Engineer: What is the target, and where does the binder sit?

Analyst: It is small ribosomal subunit protein uS17. The site spans its strands and neighbouring loops, faced by a 73-residue, two-helix minibinder. All structures and binding changes here are computed predictions, not measurements.

Engineer: The target sequence is: MSVPSSANSTPNPPRNRRKTEVGLVTSDKMNKTRRVEIERLVPHPKYGKFVRRRTVCHVHDEHNETRVGDLVEIMETRPLSKLKRWRFVRIVRPGVRHGEAVAASTEE

The starting binder is: HRREEEEERFEEEFRRFYRRMFRRYEREFRRFMRRHGRGFDPREAYRDFRREFREMMRRIYRRQRRYYFRRNQ

Structure prediction before any mutation:
């Protein structure tokens, strides 16, 4: 039987077209999963206005890095489960920590 | 004294975040007005946009400040 070709040596890389959002972690009780509220402005073409929208998402946090109160950047990903369609990228602003504060990622 | 430095750091970092978010949403606003802005007063639309943006950021600020300084048990 033929040996697989190595011409396609790269997996499908993340594309810059994937949407990123900023949200607030509201629950950290689940393993590798965080409840995040996203606040954003959405245009309404019919009324010529921007309106505020709040959306609740379940976000994959592989290493349980985030805690309630963190502002986090998240990225759309392939569905990891029925409700998880987002992945944690970085902490934009840390919330409360036991003991000393944790430095946030400052990459922009 | 440490509380004062911590508050100054929090405020400064939040201002930086605020500016970043505003630049992103202002770009979206300008793009929206270019495509759908006919029939709307651009000054009024921008004023309303800034109000909604400010309210969104105020809510984010208040919620995160509460967590940041609460030092809960």
């Amino acid at each position: 039987m033929s040996v697989p070709s190595s011409a396609n040596s790269t997996p499908n890389p993340p594309r810059n077209r994937r949407k990123t959002e900023v949200g607030l972690v509201t629950s950290d009780k689940m393993n590798k999963t965080r409840r995040v509220e996203i606040e954003r402005l959405v245009p309404h073409p019919k009324y010529g206005k921007f309106v505020r929208r709040r959306t609740v998402c379940h976000v994959h946090d592989e290493h349980n890095e985030t805690r309630v109160g963190d502002l986090v950047e998240i990225m759309e990903t392939r569905p990891l489960s029925k409700l998880k369609r987002w992945r944690f990228v970085r902490i934009v602003r840390p919330g409360v920590r036991h003991g000393e504060a944790v430095a946030a990622s400052t990459e922009e | 004294h440490r509380r004062e430095e911590e508050e100054e750091r929090f405020e400064e970092e939040f201002r930086r975040f605020y500016r970043r978010m505003f630049r992103r949403y202002e770009r979206e606003f300008r793009r929206f007005m270019r495509r759908h802005g006919r029939g709307f007063d651009p000054r009024e639309a921008y004023r309303d946009f800034r109000r909604e943006f400010r309210e969104m950021m105020r809510r984010i600020y208040r919620r995160q400040r509460r967590y940041y300084f609460r030092r809960n048990q």

Each variant is compared with the baseline, the best design so far. Assume binder mutations F14D/F53L are introduced. Is binding predicted to drop?

Analyst: Yes, it is predicted to drop. Binder Phe14 packs against target Arg93, whereas Asp14 forms a salt bridge there, and binder Glu13 loses its own. Binder Leu53 still meets target Leu41. The new bridge may not repay the lost aromatic packing.

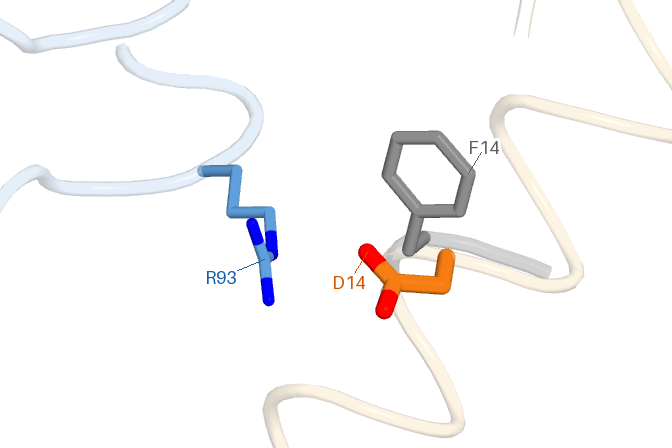
F14D beside target Arg93, with the old binder overlaid on the new pose, the old side chain gray, the new orange and target residues blue. Only one of the repeated predictions is pictured each time, with dashes for its possible hydrogen bonds; some don't hold up in repeat predictions, and the text doesn't count them.

Engineer: Gain, loss or no change from Y25R/R71N?

Analyst: A large predicted loss. Binder Tyr25 lies against target Arg40 and Leu41, hydrogen-bonding to the latter's backbone. Arginine instead pairs with target Glu21 and bonds to Glu39's backbone, perhaps a poor substitute for the ring. Binder position 71 loses only a glancing contact.

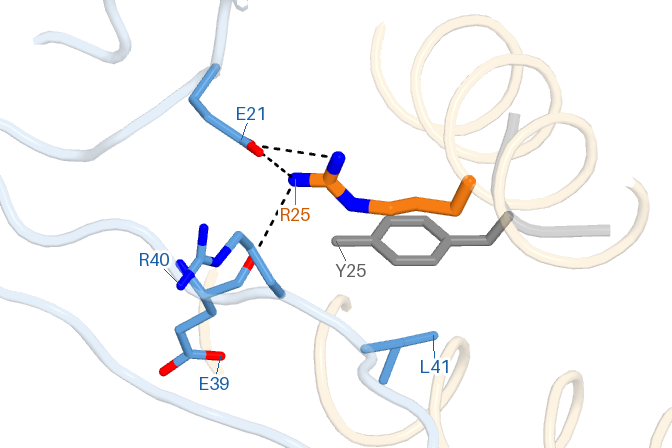
Y25R with target Glu21, Glu39, Arg40 and Leu41.

Engineer: After E28V/Y67S, how well does it bind?

Analyst: Less well, by prediction. Binder Val28 gains packing against target Phe50, but Ser67 only grazes the surface where tyrosine covers target Val68 and Gly69.

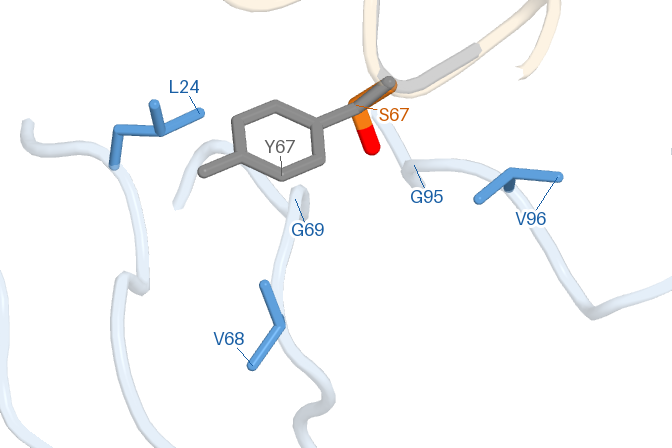
Y67S near target Val68, Gly69, Gly95 and Val96.

Engineer: Suppose F17W/M56E goes in. Does predicted binding fall?

Analyst: Yes, it is predicted to fall sharply, with no reliable placement of the binder. In the baseline, binder Phe17 contacts target Val22, Leu71, Val92 and Arg93, while binder Met56 lies across target Glu39, Arg40, Leu41 and Arg52. Tryptophan might be too bulky, or glutamate costly to bury.

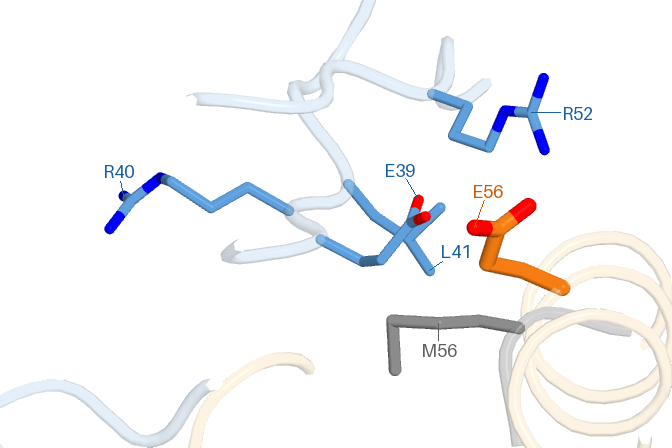
M56E with target Glu39, Arg40, Leu41 and Arg52.

Engineer: Is D48N/Q64A a gain, a loss or neither?

Analyst: A predicted gain, making this the baseline. Binder Asp48 only brushes target Lys49; Asn48 packs against it and hydrogen-bonds to target Phe50's backbone, plausibly because an amide can donate a hydrogen bond. Binder Ala64 gives up glutamine's bonds to target Arg93 and Pro94. Either mutation could be responsible.

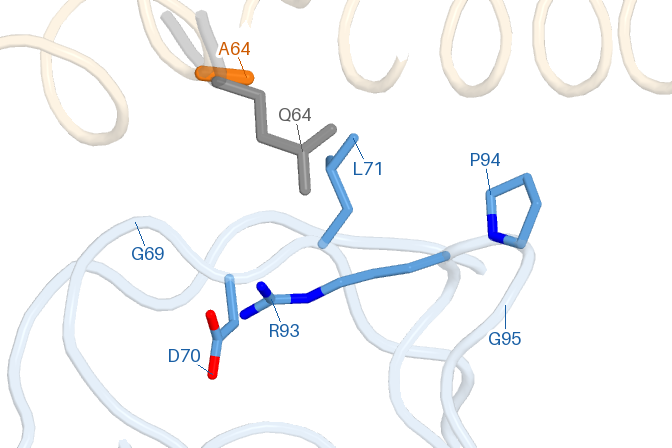
Q64A near target Leu71, Arg93 and Pro94.

Engineer: How does binding fare after N48D/E52A?

Analyst: It is predicted to weaken. Binder Asp48 loses that backbone bond, and Ala52 cannot keep glutamate's salt bridge to target Arg52.

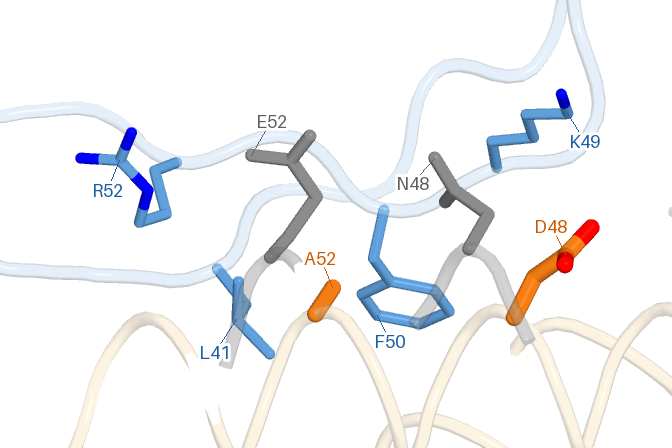
N48D/E52A with target Leu41, Lys49, Phe50 and Arg52.

Engineer: With E13N/R63K, is binding expected to drop?

Analyst: No, it is expected to rise, and both mutations carry forward. Binder Asn13 keeps target Pro94 but leaves Arg93. Binder Lys63, like arginine, touches target Leu24 and pairs with Glu37. Elsewhere, binder Ala64 reaches target Leu24 and binder Arg71 gains a backbone hydrogen bond with target Arg67, so the benefit may be indirect.

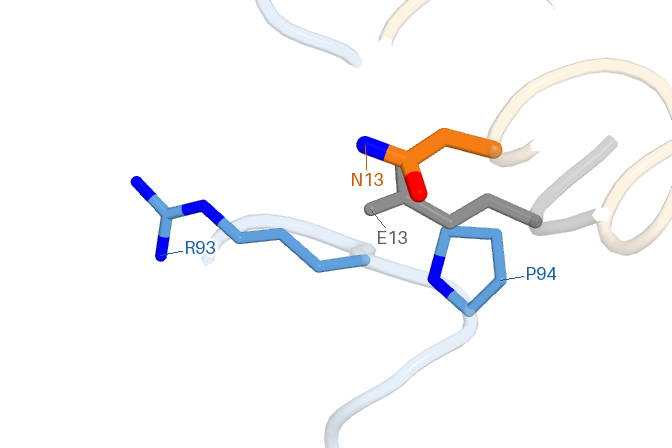
E13N beside target Arg93 and Pro94.

Engineer: Gain, loss or no change with E52R/R71I?

Analyst: A large computed loss. Binder Arg52 packs against target Leu41 and Phe50 but forfeits the salt bridge. Binder Arg71 pairs with target Asp70 and bonds to Val68's backbone; isoleucine's side chain can do neither and finds no lasting contact.

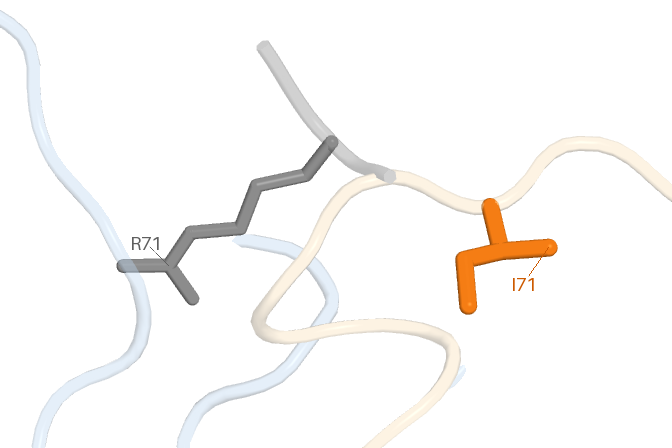
R71I, with the old binder overlaid on the new pose.

Engineer: After N13E/M56I, how well does it bind?

Analyst: Much less well, the predictions say. Binder Glu13 gains a salt bridge to target Arg93, and binder Ile56 keeps methionine's neighbours, so the contacts don't explain it. Branched isoleucine may fit less comfortably than flexible methionine.

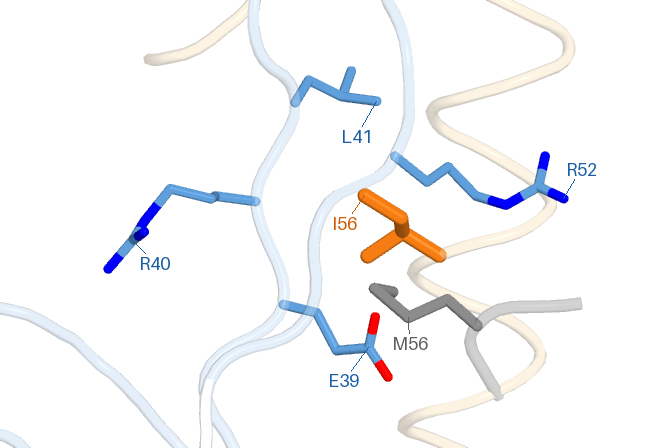
M56I against target Glu39, Arg40, Leu41 and Arg52.

Engineer: Assume N48Q/R71D. Is binding predicted to weaken?

Analyst: Yes, that is the prediction. Binder Gln48 preserves asparagine's contacts, while Asp71 loses arginine's. A negative charge plausibly suits target Asp70 poorly.

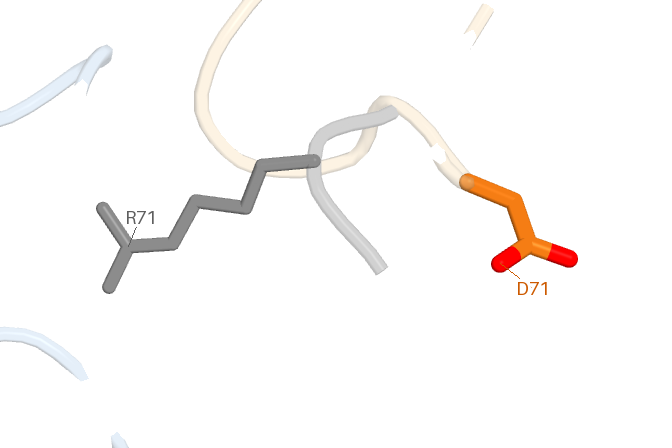
R71D, with the old binder overlaid on the new pose.

Engineer: Does N48E/I60M bring gain, loss or no change?

Analyst: A modelled loss. Binder Met60 contacts target Glu39 just as isoleucine does. Binder Glu48, like aspartate, lacks the bond to target Phe50's backbone, consistent with that bond needing an amide donor.

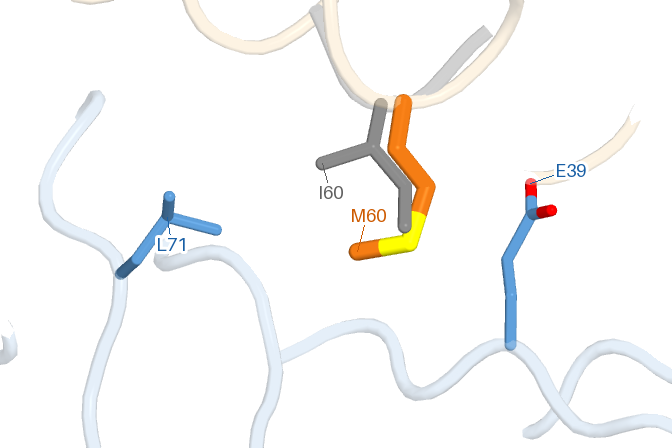
I60M near target Glu39 and Leu71.

Engineer: How well does it bind with R16E/R71E?

Analyst: Far less well, as computed. Binder Glu16 loses arginine's packing against target Pro94. Binder Glu71 abandons target Arg67, Val68 and Asp70 and merely skims Val96, perhaps repelled by the aspartate.

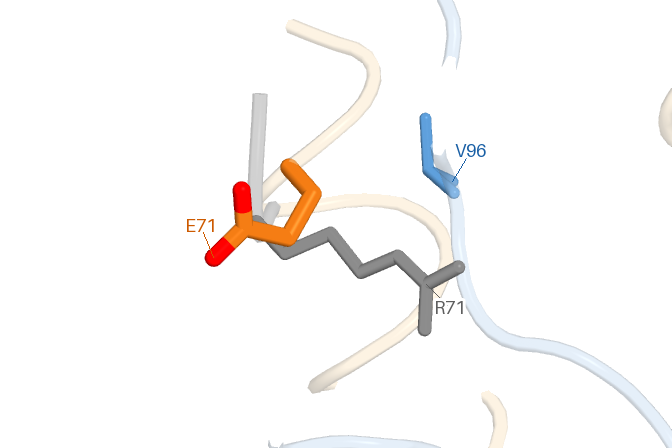
R71E near target Val96, with the old binder overlaid on the new pose.

Engineer: If F49V/A64I is introduced, does predicted binding drop?

Analyst: Yes, it is predicted to drop. The smaller binder Val49 keeps target Phe50 but no longer reaches Leu41. Binder Ile64 meets target Leu71 instead of Leu24, and binder Arg71 loses its backbone bond with target Arg67. The added bulk may shift the helix.

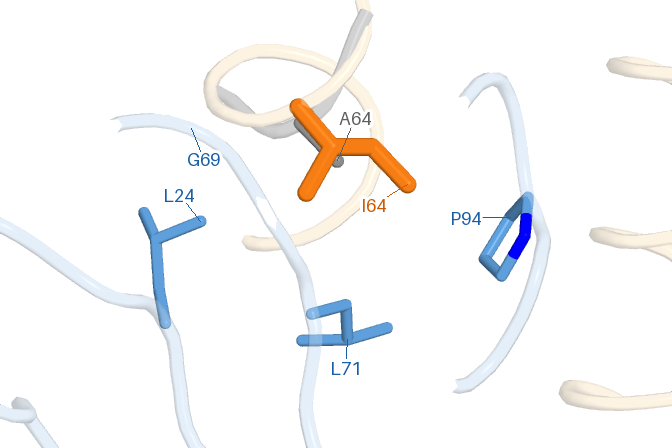
A64I near target Leu24 and Leu71, with the old binder overlaid on the new pose.

Engineer: Gain, loss or no change from R16E/E52A?

Analyst: A predicted gain, and the new baseline. Binder Glu16 now lies along target Val92, Arg93 and Pro94, where arginine meets only the proline. That may outweigh losing binder Glu52's salt bridge and Asn48's bond to the target backbone. Both mutations also appear in losing pairs, so their partners there may be to blame, or their effects depend on context.

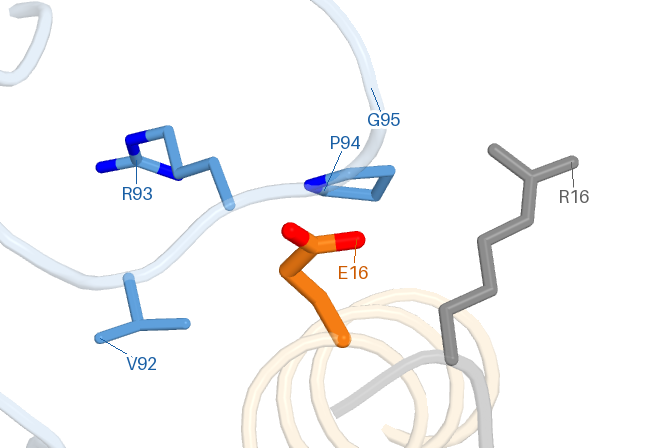
R16E with target Val92, Arg93, Pro94 and Gly95.

Engineer: After R35E/Y68N, how does it bind?

Analyst: Less well, by prediction. Binder position 35 has no stable contact either way. Binder Tyr68 rests on target Gly69, and asparagine adds bonds to the backbones of target Gly69 and Val96. However, binder Glu16 slips off target Val92 and Pro94, which may cost more.

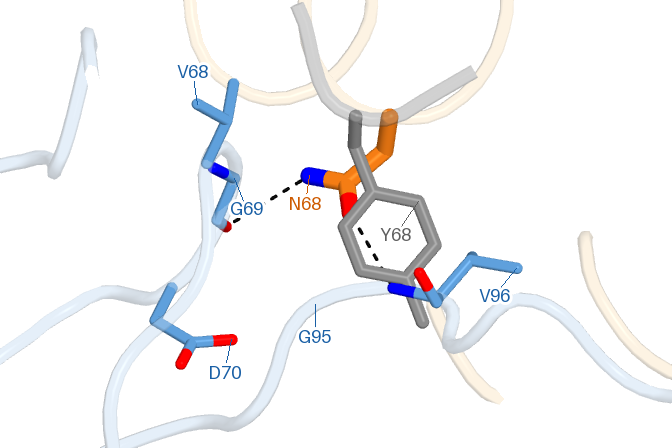
Y68N near target Gly69, Gly95 and Val96.

Engineer: Assume R9H/Y67G. Is binding predicted to drop?

Analyst: No, it is predicted to stay about level, so the baseline stands. Neither residue at binder position 9 holds the target. Binder Gly67 gives up tyrosine's packing against target Thr26 and Val68, suggesting that ring is dispensable here.

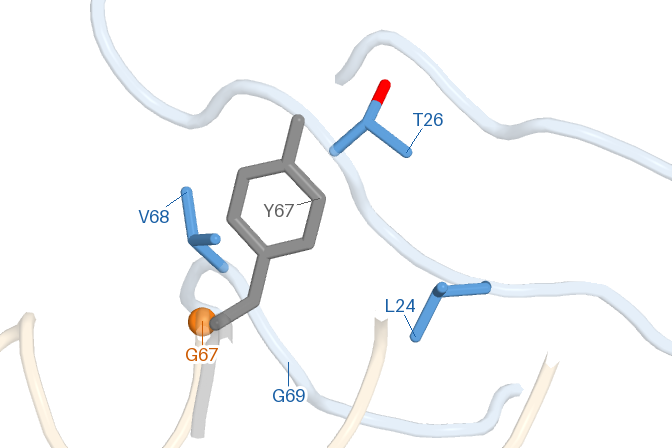
Y67G with target Leu24, Thr26, Val68 and Gly69.

Engineer: Which design is best overall?

Analyst: The one carrying E13N/R16E/D48N/E52A/R63K/Q64A, predicted to bind far better than the start, with a confidently modelled interface: HRREEEEERFEENFREFYRRMFRRYEREFRRFMRRHGRGFDPREAYRNFRRAFREMMRRIYRKARRYYFRRNQ

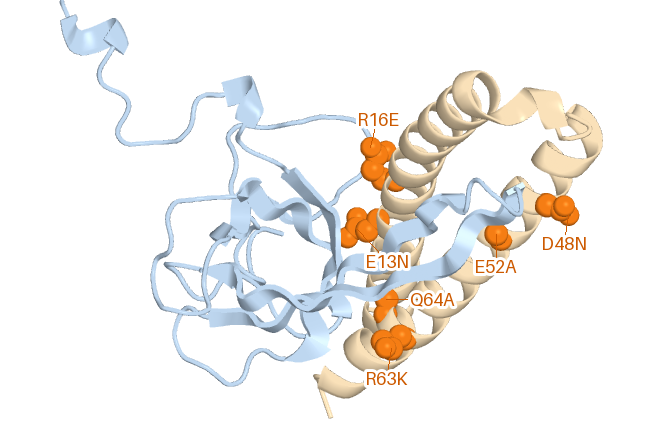
The final complex, target pale blue and binder pale orange, with side chains changed from the start as orange spheres.

Engineer: What does this target want from a binder?

Analyst: The predictions favor a nonpolar core with polar edges, though paired mutations leave individual credit uncertain. In the core, binder Phe17 covers target Val22 and Leu71, binder Tyr25, Phe53 and Met56 surround target Leu41, and binder Phe29, Phe32 and Phe49 meet target Phe50.

At the edges, they favor binder Arg71 against target Asp70, a positive residue at binder position 63 beside target Glu37, and binder Glu16 along the target's Val92 to Pro94 loop. An amide at binder position 48 and a small residue at 64 accompany improvement, although the amide's hydrogen bond does not persist.

They disfavor replacing binder Arg71 or Met56, swapping out the core aromatics tested, and putting an acid at position 48. An added salt bridge or hydrogen bond does not by itself ensure better predicted binding.